# Editing a nanobody against a GNAT family acetyltransferase

The surface covered by this nanobody is mostly a stretch of β-strands, where aliphatic and aromatic side chains lie among polar ones, bordered by loops with several aspartates. It belongs to a GNAT family acetyltransferase from Pseudomonadota. All structures and binding outcomes here were computed, and none has been tested by experiment.

Target: MRVADHCLAVADLWVMSDDDDHAVAFMGLTDNSIDSLFVSPAHAGKGIGRQLVEHARSLAGPLMVDVNEQNLPAVGFYGRLGFRVTGQSERDNDGRPHPLLHMAMV

Starting nanobody: EVKLVESGGGLVQPGGSLRLSCAASGSISRFLLMGWYRQTPGKQRDLVADILIVGKISYGDSVKGRFTISRDNTKNTVYLQMNSLKPEDTAVYYCYGYLKGGEEYWGQGTQVTVSS

Here is the predicted structure of the unmutated complex.
Amino acid sequence: MRVADHCLAVADLWVMSDDDDHAVAFMGLTDNSIDSLFVSPAHAGKGIGRQLVEHARSLAGPLMVDVNEQNLPAVGFYGRLGFRVTGQSERDNDGRPHPLLHMAMV
Amino acid sequence: EVKLVESGGGLVQPGGSLRLSCAASGSISRFLLMGWYRQTPGKQRDLVADILIVGKISYGDSVKGRFTISRDNTKNTVYLQMNSLKPEDTAVYYCYGYLKGGEEYWGQGTQVTVSS
Repeated sequence: MRVADHCLAVADLWVMSDDDDHAVAFMGLTDNSIDSLFVSPAHAGKGIGRQLVEHARSLAGPLMVDVNEQNLPAVGFYGRLGFRVTGQSERDNDGRPHPLLHMAMV
Repeated sequence: EVKLVESGGGLVQPGGSLRLSCAASGSISRFLLMGWYRQTPGKQRDLVADILIVGKISYGDSVKGRFTISRDNTKNTVYLQMNSLKPEDTAVYYCYGYLKGGEEYWGQGTQVTVSS
């Protein structure tokens, strides 16, 4: 599998592709902040999310992410990768009442 | 407020074709990924196809070669052309969207029925 950077107006995307150039996962990264992480369901449970996060760390150093506090699977995933909660916001980045946990690598 | 609205479902004979459309409203941000899932009663939703904002596409194994996904990034709209339909393609088809920031959106679903 290969990881490639796509610099877009809306995001700096790192896309992991298979040998047929099909995207299996992608990550949005701004400076050291992960703003998106998606793994195709067909490739779930293969450590792909971890590989992308490790790639981001190699590029940007210790990372940060904001996660909806109700998204327990995502909170668990980042916790297993060495992120811990450093704060909370009652509203998301668009001002909606969707509380976020701020998480950072220690 | 972001909503996804599907259209184009219906009843079709085996071997027929349908085109599904899904339009997003309330576009403060563009979706990084849009796609289609389907669900039959008693089963989990399965990926049918998705398309990344950069144009990369994935298909579920059972639809490769028969279905074609496309998107219009300027309208936050995704399409699914379904050809050579089989009775096993009968399902509720859900539009899916993934926004920058990690939020996921689902449409209410549109029924596709392929009668044998």

Residues are numbered sequentially along each chain, without an antibody numbering scheme. Each candidate was compared with its parent, the best design up to that point.

## Val54 to Tyr

Changing Val54 to Tyr in CDR2 put the candidate ahead in the prediction. Valine had packed against the target's His6 and Leu8. Tyrosine kept both and reached Val15, suggesting that its larger ring covered more of this largely nonpolar patch. The binder's Lys56 also gained a hydrogen bond to the backbone of target Asp21. This candidate became the parent.

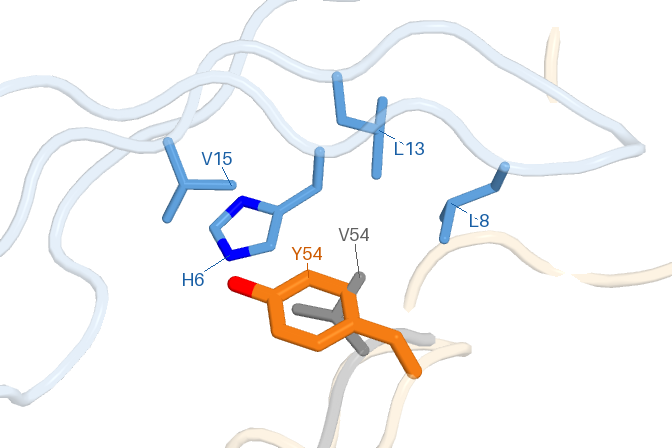
Val54 (gray) to Tyr (orange), with the target's His6, Leu8, Leu13 and Val15 in blue. Here and below, any dashes link polar atoms that lie close in one sampled model; only those that persist from model to model count as bonds in the text.

## Lys56 to Arg

With Lys56 changed to Arg, also in CDR2, the candidate came out far behind in the prediction. Lysine had lain against target Val15 and Ala23 and formed a salt bridge with Asp21. Arginine kept the charge, yet no reliable binding arrangement emerged. Its broader tip may not have fitted.

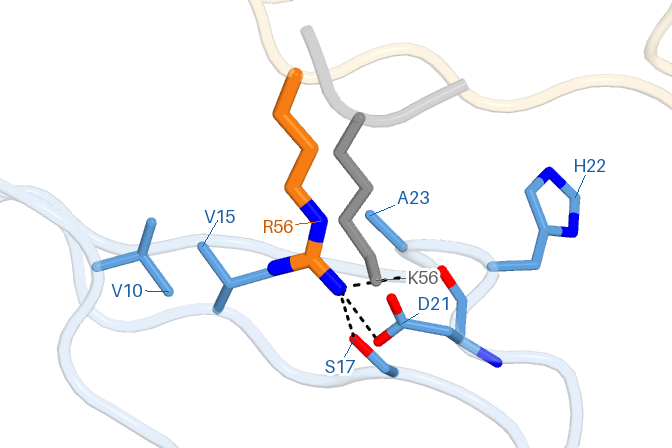
Lys56 to Arg, near target Val15, Ser17, Asp21 and Ala23.

## Leu52 to Asp and Tyr59 to Asn

Two CDR2 edits, Leu52 to Asp and Tyr59 to Asn, left the candidate far behind in the prediction. Leucine had rested on target Val15 and Phe26, while tyrosine only grazed His22. The modelled complex became uncertain. Placing a charge against nonpolar residues is a plausible cause, though the edits were not separated.

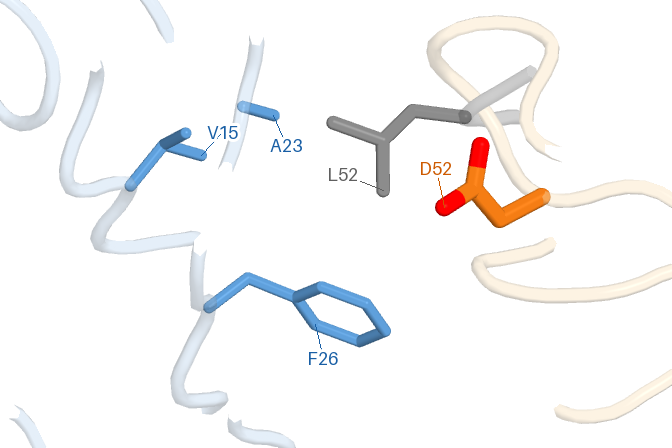
Leu52 to Asp, with target Val15, Ala23 and Phe26.

## Leu52 to Gly and Ile57 to Thr

The prediction also put Leu52 to Gly with Ile57 to Thr, both in CDR2, far behind. Glycine removed the side chain that had covered target Val15 and Phe26, whereas isoleucine had merely brushed His22. No dependable placement was found. Both pairs point to a need for nonpolar bulk at binder position 52, without proving it.

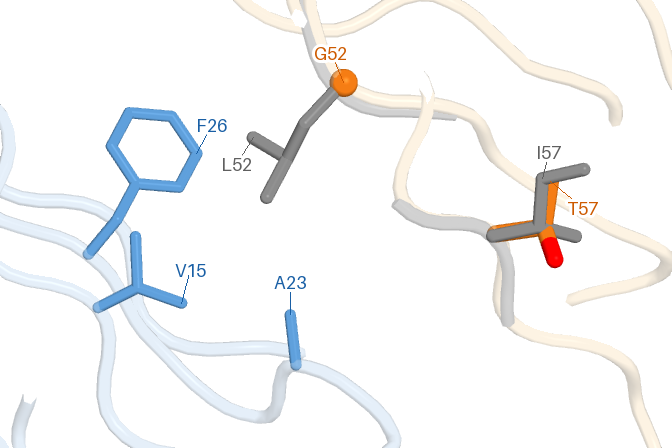
Leu52 to Gly and Ile57 to Thr, overlaid on the earlier design's pose, with target Val15, Ala23 and Phe26.

## Ile53 to Leu

Ile53 to Leu in CDR2 came out behind in the prediction. Isoleucine had lightly touched target Leu8, Val10 and Leu13, and leucine settled against Leu8 alone. The contacts offer no clear explanation for the setback.

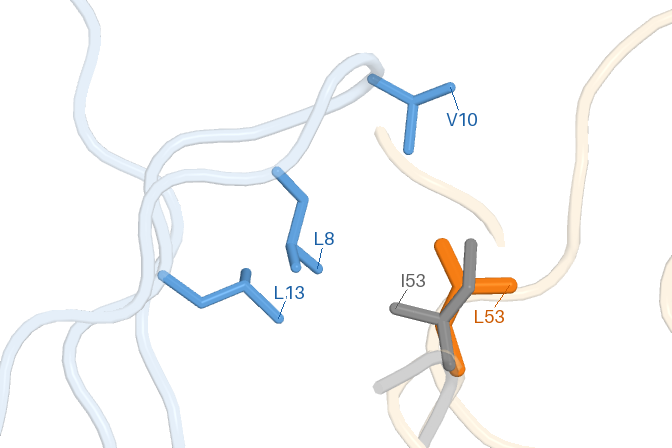
Ile53 to Leu, beside target Leu8, Val10 and Leu13.

## Lys100 to Tyr

In CDR3, Lys100 to Tyr fell far behind in the prediction. Lysine had hydrogen-bonded to the backbone of target Val10 and lain against Asp35. With tyrosine, the binder's position was uncertain. A rigid, neutral ring probably suited this acidic spot less than a flexible, positive side chain.

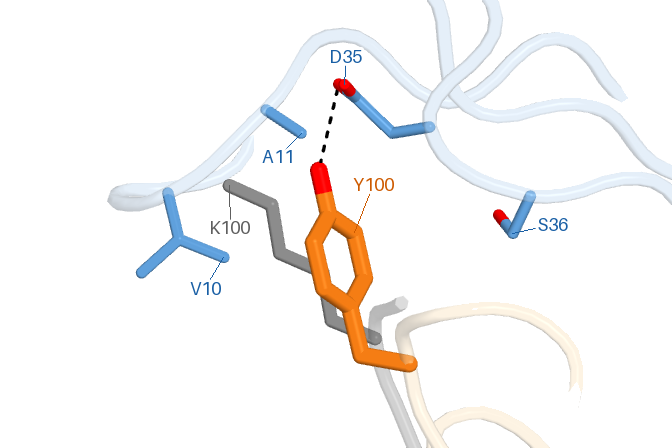
Lys100 to Tyr, near target Val10, Ala11, Asp35 and Ser36.

## Tyr54 to His

Replacing Tyr54 with His sent the candidate far behind in the prediction. Tyrosine had spanned target His6, Leu8 and Val15, and histidine yielded no convincing complex. Its smaller, more polar ring may have covered that patch poorly.

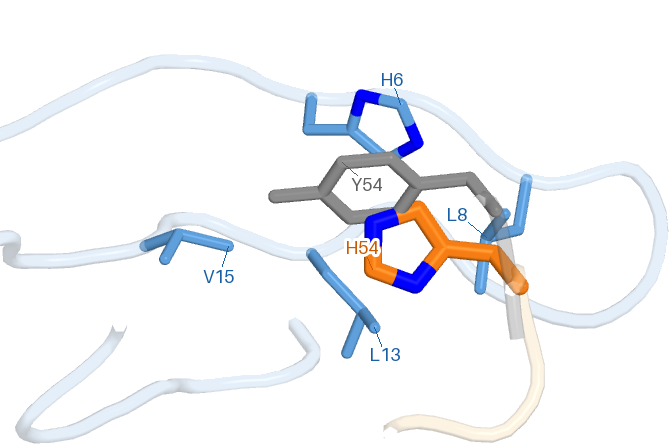
Tyr54 to His, with target His6, Leu8, Leu13 and Val15.

## Lys100 to Arg and Gly101 to Tyr

Together, Lys100 to Arg and Gly101 to Tyr in CDR3 came out ahead in the prediction. Arginine retained lysine's contacts and added a salt bridge with target Asp35. Glycine had made backbone hydrogen bonds to target Asp35 and Ser36. Tyrosine paired its backbone with those of Asp35 and Asn68, and its side chain met Asp35, Asp66, Val67, Asn93 and Leu100.

Nearby, binder Tyr98, Gly102 and Glu103 gained contacts with target Leu37, Asn71 and Asn68, respectively, while Glu103 and Tyr105 lost their links to target Arg96. Charge pairing and a filled space may both have helped, but neither edit can be credited alone. Both were carried into the new parent.

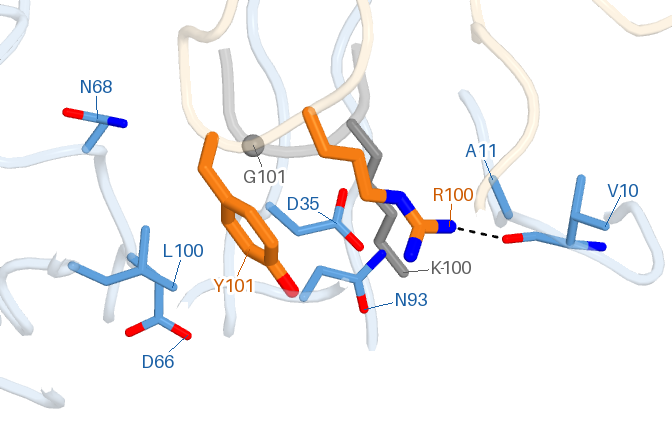
Lys100 to Arg and Gly101 to Tyr, with the old binder overlaid on the new pose, near target Asp35, Asp66, Asn68, Asn93 and Leu100.

## Leu33 to Thr

The candidate carrying Leu33 to Thr in CDR1 landed far behind in the prediction. Leucine had bridged target Phe26 and Phe38, and threonine left the docking unresolved. It was probably too short and polar for those rings.

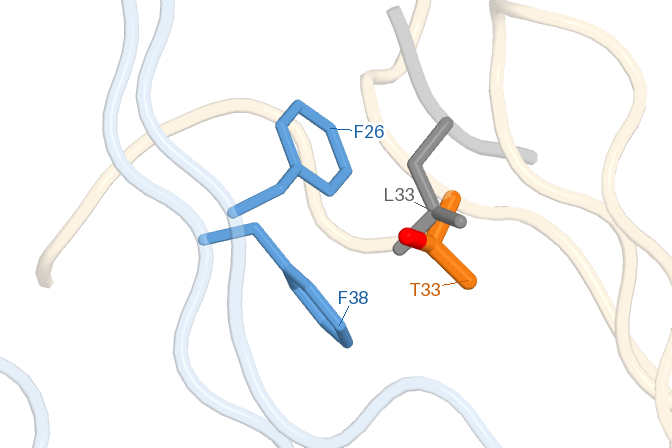
Leu33 to Thr, beside target Phe26 and Phe38.

## Lys56 to Arg and Tyr98 to Ala

Combining Lys56 to Arg with Tyr98 to Ala in CDR3 put the candidate far behind in the prediction. Lysine had paired with target Asp21. Tyrosine had packed against target Phe26, Ser36, Leu37 and Phe38 and hydrogen-bonded to the Leu37 backbone, a reach that alanine lacks. No trustworthy complex emerged, but Arg56 alone had already had that effect, so alanine's share is unknown.

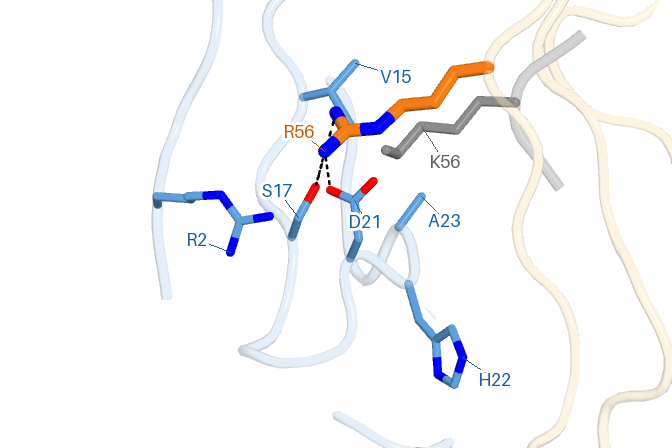
Lys56 to Arg, with target Val15, Ser17, Asp21, His22 and Ala23.

## Leu33 to Asn

Leu33 to Asn finished far behind in the prediction. Asparagine still touched target Phe26 but lost leucine's contact with Phe38. As with threonine, a polar side chain seemed a poor partner for the two rings.

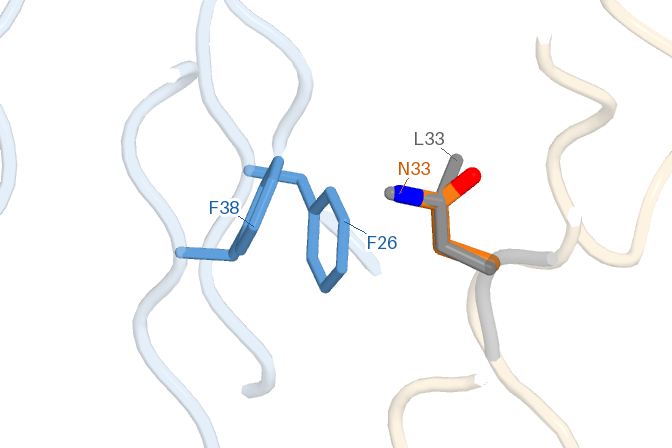
Leu33 to Asn, next to target Phe26 and Phe38.

## Arg30 to Lys

Swapping Arg30 for Lys in CDR1 left the candidate about level in the prediction. Arginine had only skimmed target Val10 and lysine made no lasting contact, so little seemed to be at stake. The parent stayed.

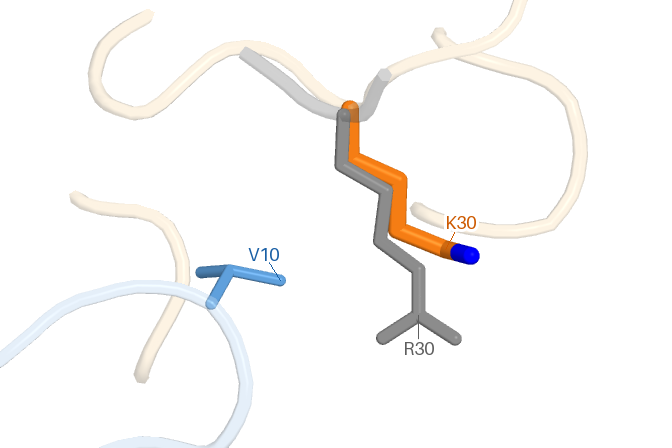
Arg30 to Lys, near target Val10.

## Ser27 to Val

Ser27 to Val, also in CDR1, came out roughly even in the prediction and was not kept. Both side chains just grazed target Arg96, leaving little for a nonpolar group to gain.

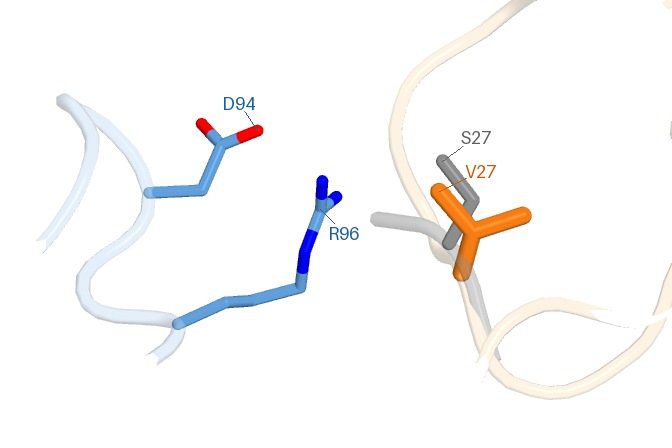
Ser27 to Val, with target Asp94 and Arg96.

## Leu32 to His and Tyr54 to Phe

Leu32 to His in CDR1, paired with Tyr54 to Phe, dropped far behind in the prediction. Leucine had contacted target Leu13 and Phe26; histidine kept Phe26 and hydrogen-bonded to Ser36. In this parent, Tyr54 hydrogen-bonded to target His6. Phenylalanine, lacking the hydroxyl, lost His6 and Val15 and lay against Leu8 and Leu13. Binder Arg100 also lost its bond to the target's Val10 backbone. Either edit could have been responsible.

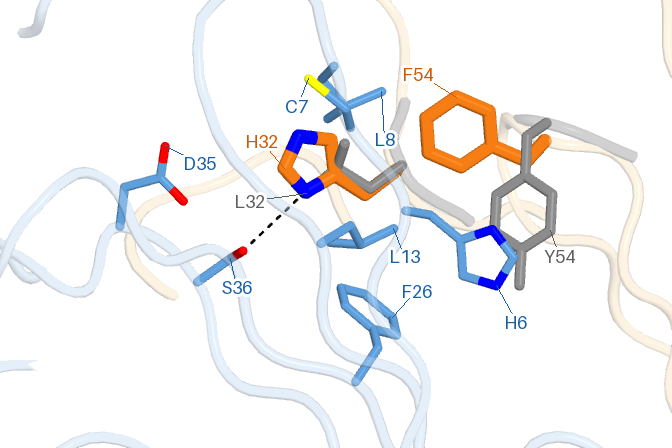
Leu32 to His and Tyr54 to Phe, among target His6, Leu8, Leu13, Phe26 and Ser36.

## Tyr54 to Thr

With Tyr54 changed to Thr, the candidate came out behind in the prediction. Threonine gave up target His6, Leu8 and Val15 and only brushed Leu13, presumably for lack of reach. Binder Glu103 regained its salt bridge with target Arg96, while Tyr98 lost its packing against target Leu37.

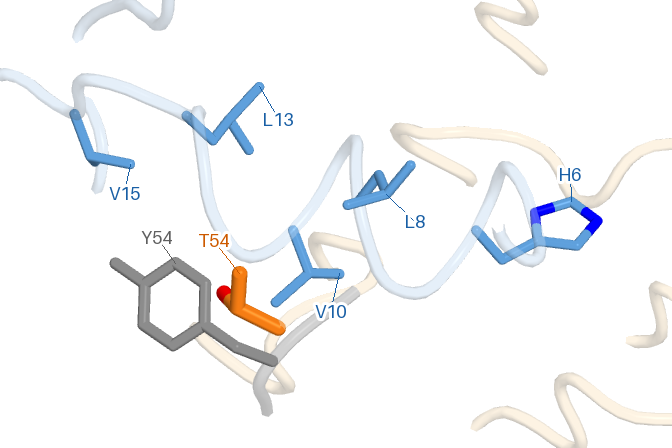
Tyr54 to Thr, with target His6, Leu8, Leu13 and Val15.

## Leu99 to Ala

Trimming Leu99 to Ala in CDR3 moved the candidate ahead in the prediction, and it became the parent. Neither residue held a persistent contact with the target, although the backbone of binder Ser27 gained a hydrogen bond to target His98. The benefit may have been indirect, and the contacts do not settle its cause.

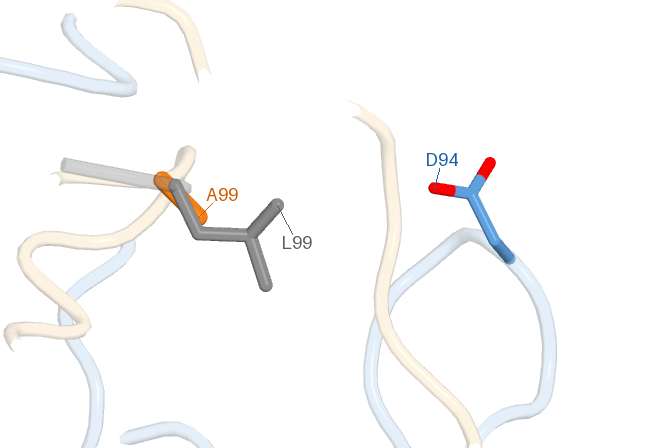
Leu99 to Ala, near target Asp94.

## Tyr54 to His and Ile57 to Leu

Tyr54 to His with Ile57 to Leu came out behind in the prediction. Histidine lost tyrosine's hydrogen bond and packing, barely reaching target Cys7. Leucine brushed target Asp21 and Ala23 as well as His22, which isoleucine had grazed, and binder Lys56 stopped packing against Asp21. The earlier single edit suggests that histidine was the main liability.

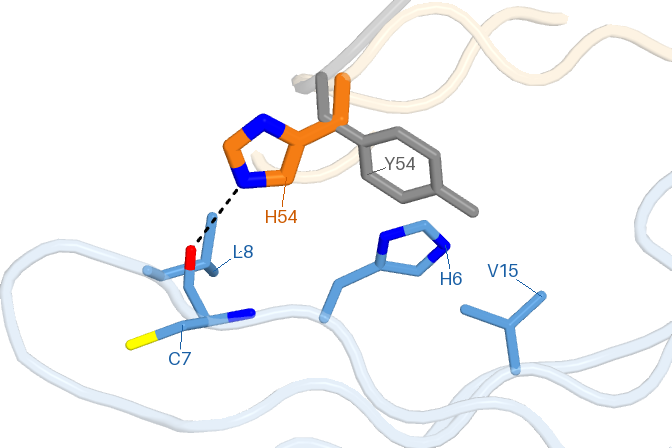
Tyr54 to His, beside target His6, Cys7, Leu8 and Val15.

## The resulting design

The best design carried Val54 to Tyr, Leu99 to Ala, Lys100 to Arg and Gly101 to Tyr. It came out far ahead of the starting nanobody in the prediction, with a confidently modelled interface.

Final nanobody: EVKLVESGGGLVQPGGSLRLSCAASGSISRFLLMGWYRQTPGKQRDLVADILIYGKISYGDSVKGRFTISRDNTKNTVYLQMNSLKPEDTAVYYCYGYARYGEEYWGQGTQVTVSS

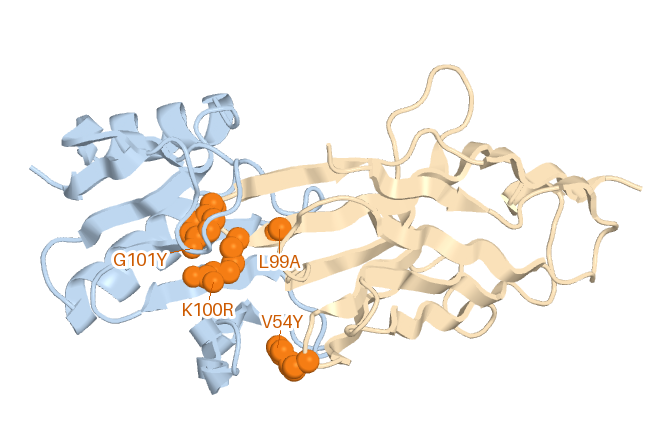
The final complex, with the target in pale blue, the binder in pale orange and the side chains that differ from the start as orange spheres.

## What this target wants from a binder

The predictions favor nonpolar cover over target Phe26, Phe38 and Val15, supplied here by binder Leu32, Leu33, Leu52, Tyr96 and Tyr98. Of these, only Leu33 was edited alone. At binder position 54 they favor tyrosine, which spanned target His6, Leu8 and Val15 and could hydrogen-bond to His6.

Target Asp21 was best matched by lysine at binder position 56. Around target Asp35, the favored combination was Arg100 for the salt bridge and Tyr101 for packing and backbone pairing. Alanine was preferred to leucine at binder position 99, and isoleucine to leucine at 53, while the edits at 27 and 30 mattered little.

The predictions argue against short polar side chains at binder position 33, histidine or threonine at 54, arginine at 56 and tyrosine at 100. Less certainly, they also argue against giving up the nonpolar bulk of Leu52.